# Shaping a Minibinder to a DUF3368 Protein

The target is a DUF3368 domain-containing protein from Cyanophyceae, and the sequence shown may be one domain of it.

Target sequence: MIIVSDTSPITSLAAIGQLDLLRQLYSKILIPEAVYQELTGTATLVPGSSEVKTLEWIEVRQVTNRPLIVTLLEQQLDEGQRPNS

Starting minibinder, 73 residues: SPLKKILELFAKLPKSKQKMVEDRLNKTLDDNGLPARLDAKKGEMDFAPDVSPEQEPAIHLKFLNAIAYAALN

The two are predicted to dock like this:
Amino acid sequence: MIIVSDTSPITSLAAIGQLDLLRQLYSKILIPEAVYQELTGTATLVPGSSEVKTLEWIEVRQVTNRPLIVTLLEQQLDEGQRPNS
Amino acid sequence: SPLKKILELFAKLPKSKQKMVEDRLNKTLDDNGLPARLDAKKGEMDFAPDVSPEQEPAIHLKFLNAIAYAALN
Repeated sequence: MIIVSDTSPITSLAAIGQLDLLRQLYSKILIPEAVYQELTGTATLVPGSSEVKTLEWIEVRQVTNRPLIVTLLEQQLDEGQRPNS
Repeated sequence: SPLKKILELFAKLPKSKQKMVEDRLNKTLDDNGLPARLDAKKGEMDFAPDVSPEQEPAIHLKFLNAIAYAALN
């Protein structure tokens, strides 16, 4: 089963030292490049930023497969919290 | 099972934090139309029979996020 994660579960679980639980439960997770940039692109280190850079079981996916990734996000993460449009 | 491990993490929280998780998660599930409820008194999560396989990981992620929020605040 493919699981696609938003930013919040990664930062929250990392902050309490439980990010490895996602590996134990799902083996591998996908994050869109926008989530990766949000975690790694800030001037302030946030929990999870090092992990998404180094852990091979966290895979970054480009939006070139946008229809599939958008569908998974709508079904798994924030179905009612889409920004504008 | 993924749910059992999540419930074990939940059970480590103080009871006031468990109540916070219950309130936040059940509101989040309602707001997103996800057919599940957390009962903190029993330490169980009930899923409606029609929950889809794609919805279960979303429910689990929201549960984990609520637990982490409560642990941090």

The binder initially lays helix 3 across a largely nonpolar site that includes target M1, I3, P9, L13, A15 and I16, with hydrogen bonds to target S12 and Y26. Binder helix 1 rests against target L21 and L25. All structures and binding effects here are computed estimates that only experiments could confirm.

Substitutions are always in the binder, and target residues are labelled as such. Each mutant is made from the current lead, the best design so far, and its substitutions carry forward only if it replaces that lead.

## The face of helix 3

Mutant 1 combines P2Y and P57Y. P2 lies against target L25, and P57 against target M1 and I3. Relative to the starting design, the pair lowers predicted affinity. The mutant cannot be placed reliably on the target. Tyrosine may be too bulky for one of these proline sites, but the two effects cannot be separated.

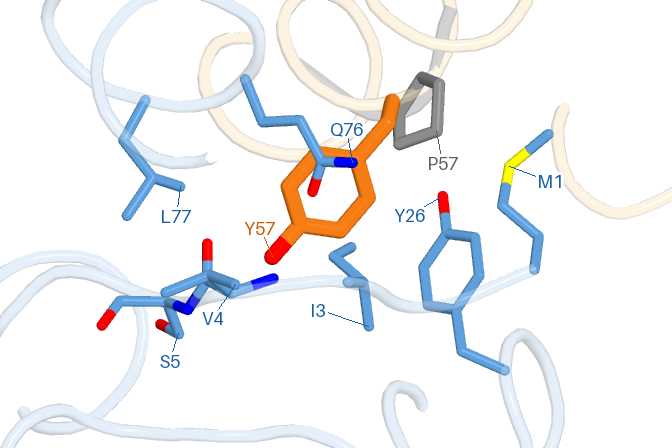
P57Y overlaid on the earlier pose near target M1, I3 and Y26, with the old side chain gray, the new one orange and target residues blue. The close-ups each come from a single predicted structure, whose polar contacts are dashed; the text follows the consensus of the predictions, so the two can differ.

Mutant 2 carries A58Y and N65T. A58 has no lasting contact, while N65 touches target S8 and hydrogen-bonds to target S12. This binder is predicted to be tighter than the starting design and becomes the current lead. Y58 only grazes target D6, and T65 stays against target S8 without the hydrogen bond. These contacts do not explain the gain.

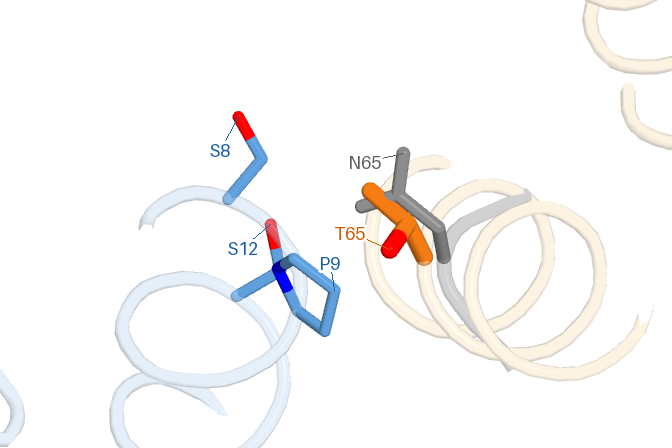
N65T beside target S8, P9 and S12.

Mutant 3 makes the single substitution A66L, at an alanine with no regular partner on the target. The prediction is a gain for binding, and L66 joins the current lead. The leucine reaches target L77 and the binder shifts. N32 now meets target L72, Q55 meets target I69, and the P57 backbone replaces H60 in hydrogen bonding to target Y26. The longer nonpolar side chain probably helps both through its own contact and by favoring this new seating.

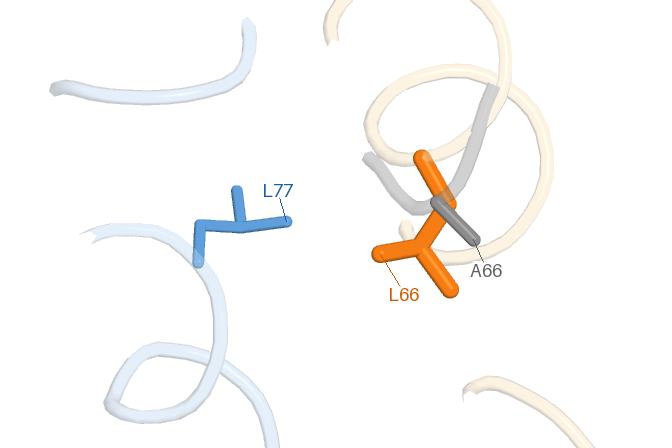
A66L beside target L77, with the old binder overlaid on the new pose.

## Position 58 and the nonpolar patches

Mutant 4 pairs Y58L with K62W. In the shifted lead, Y58 sits among target M1, I3, V4, I69 and V70 and hydrogen-bonds to the backbone of target V4. K62 leans on target L73. The substitutions leave the binder's predicted hold much looser. No dependable pose emerges. Losing the tyrosine's interactions, accommodating a large indole ring, or both could be responsible.

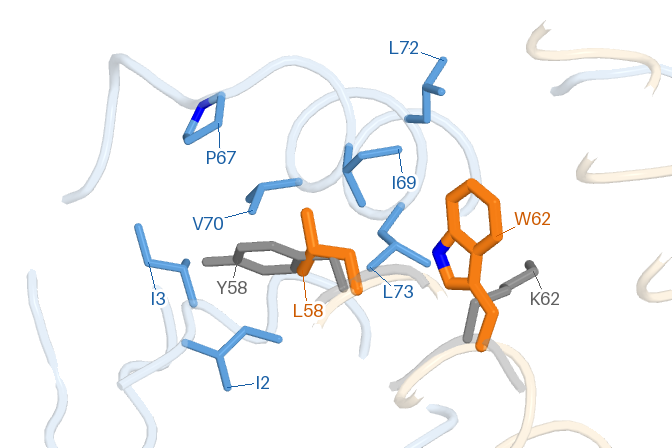
Y58L and K62W near target I3, I69, V70 and L73.

Mutant 5 combines N32D, Y58I and K62Y. N32, in helix 2, touches target L72, Y58 lies between the target's I3–V4 strand and its I69 helix, and K62 meets target L73. Against the current lead, the set sharply lowers predicted affinity. The binder moves, D32 and Y62 find no stable partners, and I58 merely brushes target I2. All three positions lose their contacts, so any could contribute.

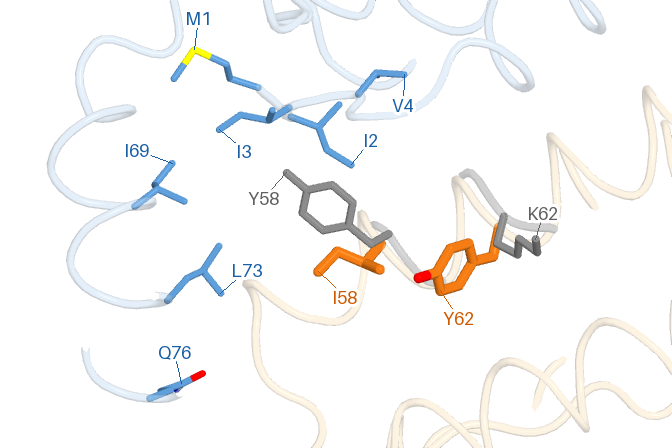
Y58I and K62Y near target I2, V4, I69 and L73.

Mutant 6 introduces I6P, R24K and E54R. I6 rests on target L25, R24 just reaches target L77, and the loop residue E54 contacts target M1. The binder is expected to be far looser than the current lead. Its position on the target is uncertain. Proline is a plausible cause, since it lacks the amide hydrogen used in helical hydrogen bonding and could distort helix 1, but it is not tested alone.

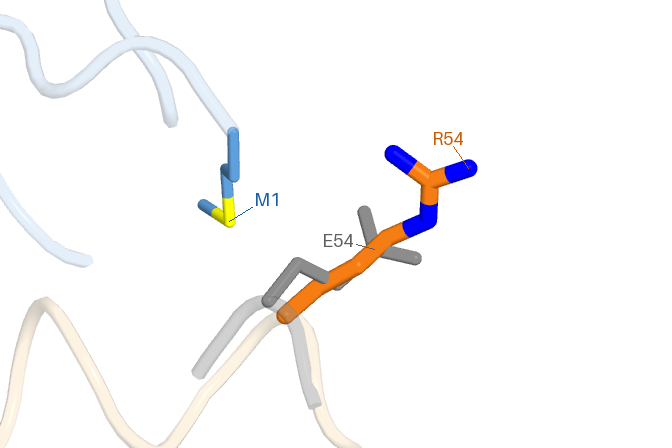
E54R near target M1, with the mutant overlaid on the earlier pose.

Mutant 7 carries R24Y and Y58R, replacing the arginine at the edge of target L77 and the tyrosine bonded to target V4. In the model, this is a large loss for binding. The binder is displaced, with R58 against target Q75 and Y24 skimming target Q81. A charged guanidinium group is probably ill suited to the nonpolar groove that the tyrosine occupies.

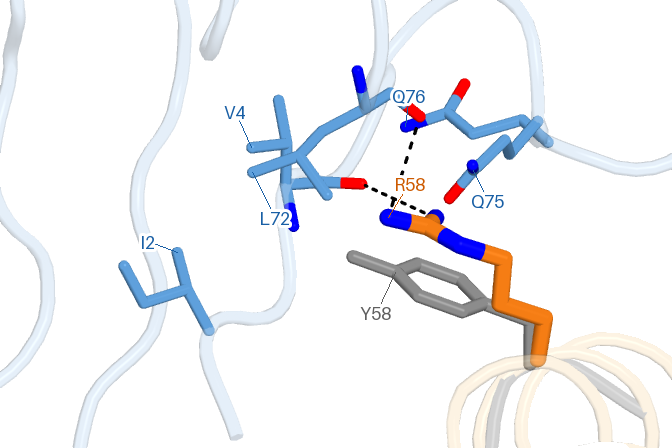
Y58R near target V4, L72 and Q75, with the old binder overlaid on the new pose.

Mutant 8 makes Y58T alone, changing the residue that spans from target I3 and V4 to target I69 and V70. It leaves the computed hold on the target much looser. T58 retains only target I69, and L66 parts from target L77. This mutant isolates the value of the tyrosine. Threonine also has a hydroxyl, but it appears too short to fill the groove or carry that group to the strand backbone.

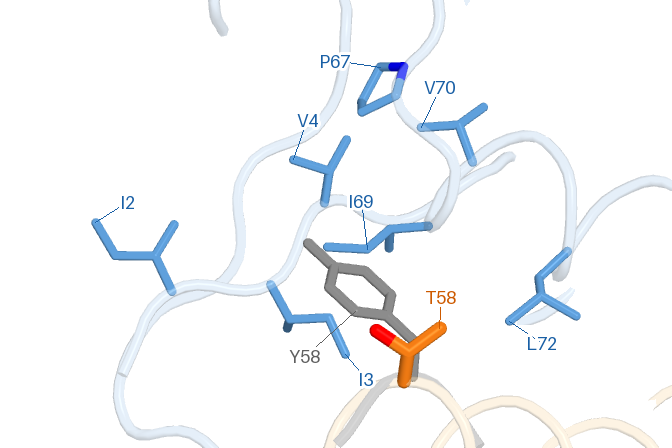
Y58T among target I3, V4, I69 and V70.

Mutant 9 makes A68D, farther along helix 3, where the alanine nestles against target S12, L13 and I16. With the current lead as the baseline, it greatly lowers predicted affinity. No reliable pose is found. The likely reason is that a larger, charged side chain must shed its water to enter a snug, mostly nonpolar site with no positive partner.

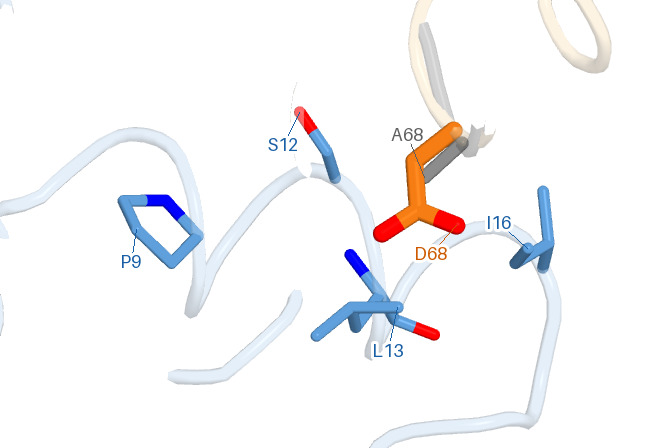
A68D near target S12, L13 and I16, with the mutant overlaid on the earlier pose.

Mutant 10 joins L9F to Y58L. L9 lightly touches target L21, and Y58 fills the groove beside target V4. The binder is predicted to be much looser than the current lead. F9 spreads over target I16, Q18 and L21, while L58 contacts target I3 and I69 without the backbone hydrogen bond. Q55 and L66 also lose their partners. Added packing from helix 1 apparently cannot make up for the missing tyrosine.

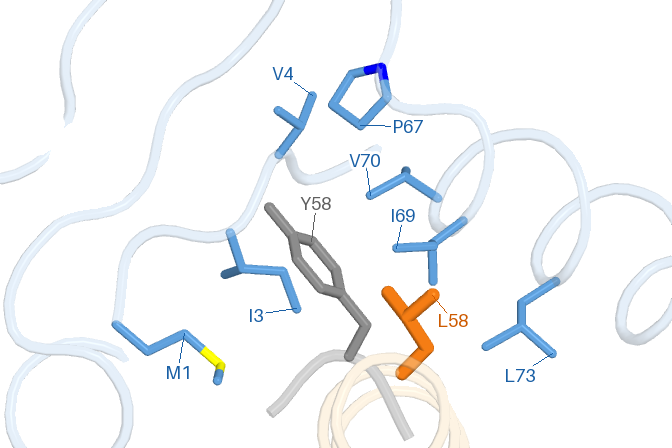
Y58L among target I3, V4, I69 and V70.

## The polar middle of helix 3

Mutant 11 carries P2M and K62V. P2 contacts target L25, and K62 contacts target L73. By prediction, the pair is a large loss for binding. M2 keeps the proline's partner, whereas V62 lies against target I69, and Y58 loses target I3 and its bond to target V4. Short, β-branched valine may unsettle helix 3 a turn away from the tyrosine, although an effect of P2M cannot be excluded.

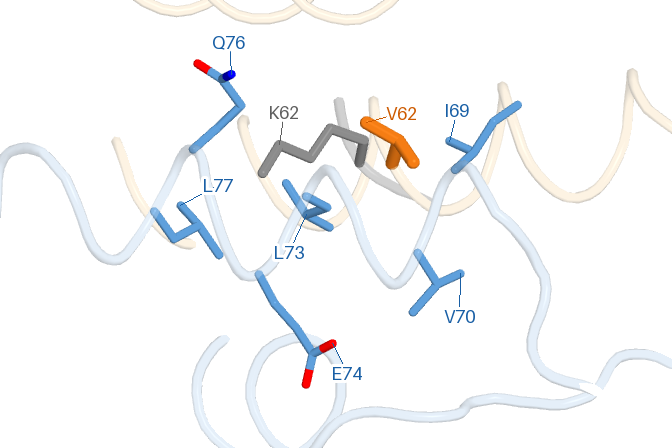
K62V near target I69, L73 and L77.

Mutant 12 combines K27R with T65N, which restores the starting residue. K27 has no persistent contact, and T65 touches target S8, P9 and L77. The pair leaves the predicted hold tighter, and both substitutions enter the current lead. R27 forms a salt bridge with target E79. N65 hydrogen-bonds to target S8 and S12 while staying against target P9, its amide well matched to serine hydroxyls. Either change could supply the gain, and the result suggests that N65T need not have been the helpful part of mutant 2.

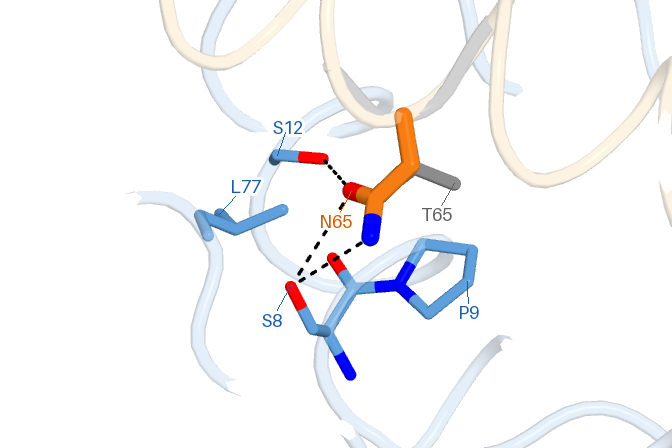
T65N beside target S8, P9, S12 and L77.

Mutant 13 introduces D31R, P57G and K62M. D31 has no regular partner. P57 covers target M1 and I3, and its backbone bonds to target Y26. K62 now lies along target L72 and hydrogen-bonds to the backbone of target Q75. Compared with the current lead, the set strongly lowers predicted affinity. The pose is unresolved. Glycine may loosen the helix while removing the proline's packing, and methionine cannot reproduce the lysine's hydrogen bond.

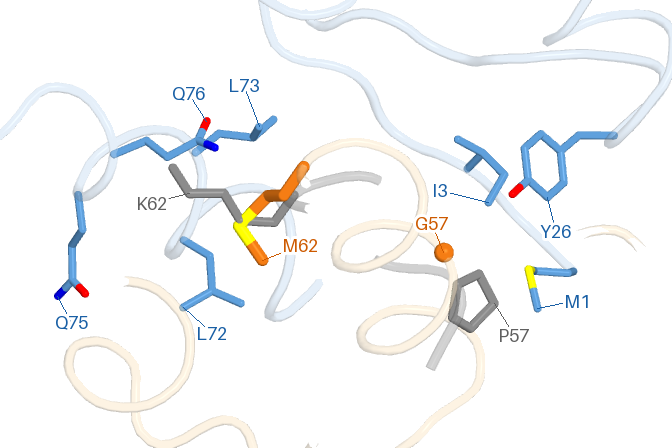
K62M and P57G near target M1, I3, Y26, L72 and Q75.

Mutant 14 pairs I6M with K62M. I6 sits on target L25, and K62 engages target L72 and Q75. The modelled binder is far looser than the current lead. M6 keeps target L25, while M62 settles against target I69, L73 and Q76 with no hydrogen bond. Nonpolar contact seems a poor exchange for the lysine's amino group, though I6M may share in the loss.

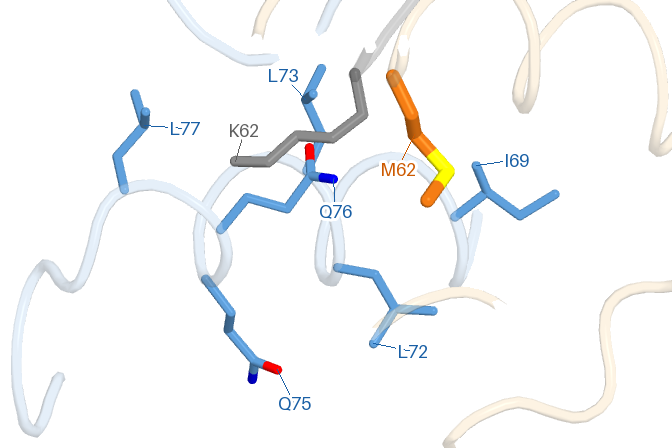
K62M near target I69, L73, Q75 and Q76.

Mutant 15 combines P53E and K62M, changing a loop proline that grazes target M1 and the lysine bonded to target Q75. The computed result is a large loss for binding. E53 makes no lasting contact, M62 rests on target I69 and L73, and N65 loses its bond to target S12. K62M has now accompanied a large predicted loss in three different combinations, which implicates it without isolating it.

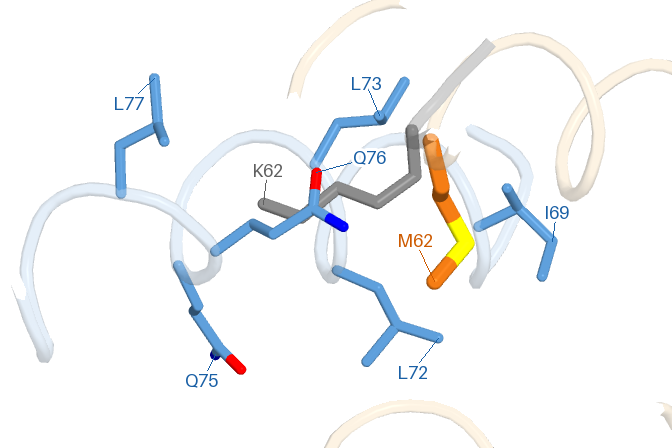
K62M beside target I69, L72, L73 and Q75.

Mutant 16 carries N65H and Y69S. N65 bonds to target S8 and S12, while Y69 lies on target L77 and hydrogen-bonds to target D78. The substitutions leave the predicted hold looser than that of the current lead. H65 still bonds to target S12 and to the backbone of target S8, but S69 only brushes target S12. The lost tyrosine contacts are the more evident explanation, although histidine may also fit less well.

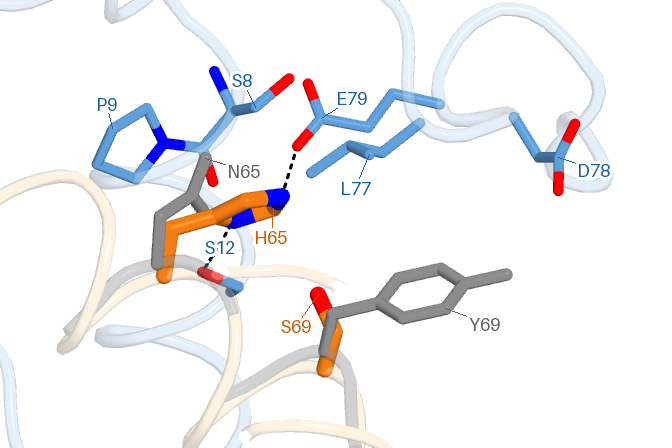
N65H and Y69S near target S8, S12, L77 and D78.

## The loops and the rim of the interface

Mutant 17 makes P53E, Q55E and E56I where a loop enters helix 3. P53 skims target M1, Q55 touches target I69, and E56 has no stable partner. With the current lead as the baseline, the set raises predicted affinity, and all three substitutions are kept. The new residues have the same contacts as the old, so these do not explain the gain. Elsewhere, K62 adds a hydrogen bond to the backbone of target L73 and some packing on target L72 and L73 is lost, suggesting an indirect adjustment of the helix.

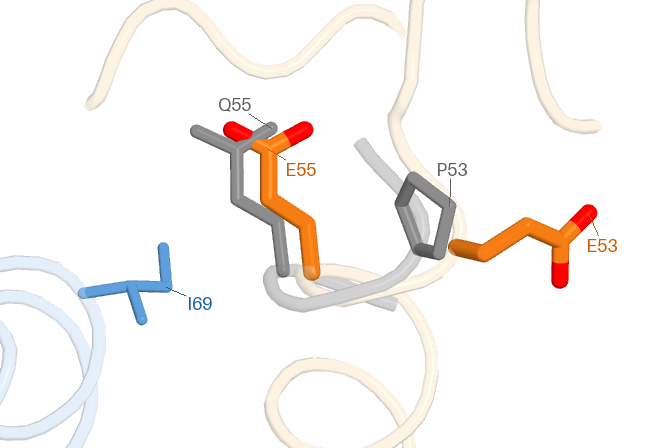
Q55E and P53E shown with target I69.

Mutant 18 combines R24L, L34S and H60R. R24 now hydrogen-bonds to the backbone of target L77, the loop residue L34 covers target I69 and L73, and H60 just reaches target Y26. The binder is expected to be much looser than the current lead. L24 and S34 both disengage, while R60 remains marginal. The loss probably reflects the missing hydrogen bond, the missing nonpolar cover, or both.

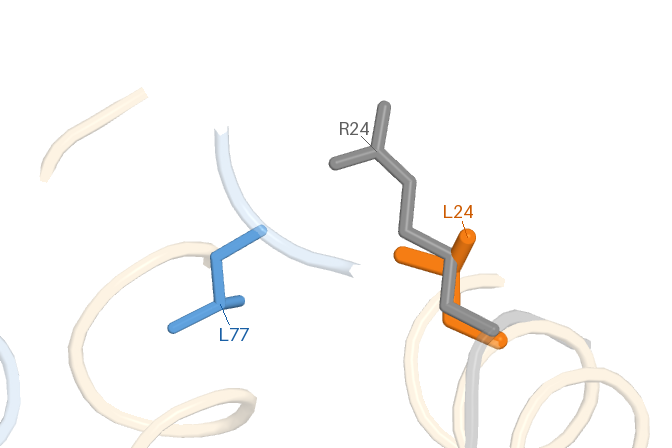
R24L beside target L77.

Mutant 19 pairs E53P with K62R. E53 lightly touches target M1, and K62 bonds to the backbones of target L73 and Q75. The prediction is a loss for binding, so the current lead stands. P53 still grazes target M1, but R62 gives up the hydrogen bonds and only skims target L77. Positive charge alone appears insufficient here, and lysine's shape may matter, though the restored proline could also contribute.

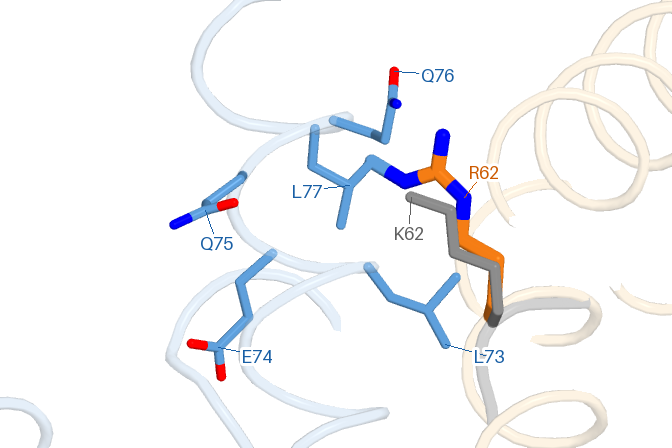
K62R near target L73, Q75 and L77.

## The interface as a whole

The best design is mutant 17, which differs from the start by K27R, P53E, Q55E, E56I, A58Y and A66L. It is predicted to bind far better than the starting design, and its interface is modelled with confidence.

Final sequence: SPLKKILELFAKLPKSKQKMVEDRLNRTLDDNGLPARLDAKKGEMDFAPDVSEEEIPYIHLKFLNLIAYAALN

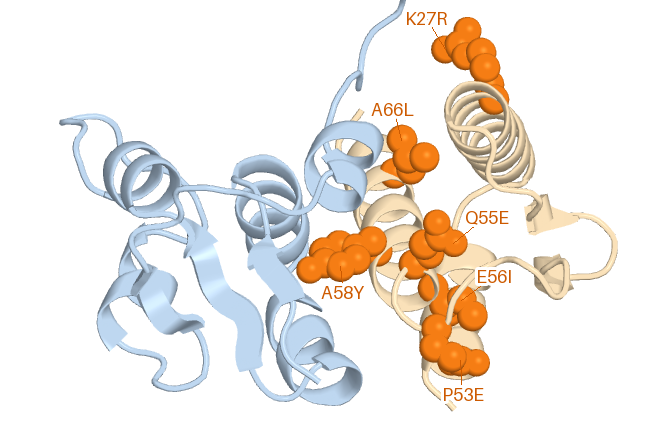
The final complex, with the target pale blue, the binder pale orange and side chains that differ from the start as orange spheres.

The predictions favor an interface carried by helix 3. Position 58 is best served, among the residues tried, by tyrosine, whose ring lies among target I3, I69 and V70 while it bonds to the backbone of target V4. Lysine is preferred at 62, reaching the backbones of target L73 and Q75, although its replacements all come with other changes. Asparagine at 65 suits target S8 and S12, and a small nonpolar residue at 68 fits against target L13 and I16. Binder P57, L61 and L72 complete this face. Leucine at 66 is favored over alanine, though its contact with target L77 is not a steady feature of the final model.

Around this core, the models favor nonpolar residues at binder positions 6 and 34, against target L25 and the target I69–L73 patch respectively, and an arginine at 24 that reaches the backbone of target L77. They argue against smaller or charged residues at 58 and a carboxylate at 68. Less directly, they disfavor nonpolar replacements at 62, serine at 69, tyrosine or glycine at 57, and proline at 6 within helix 1.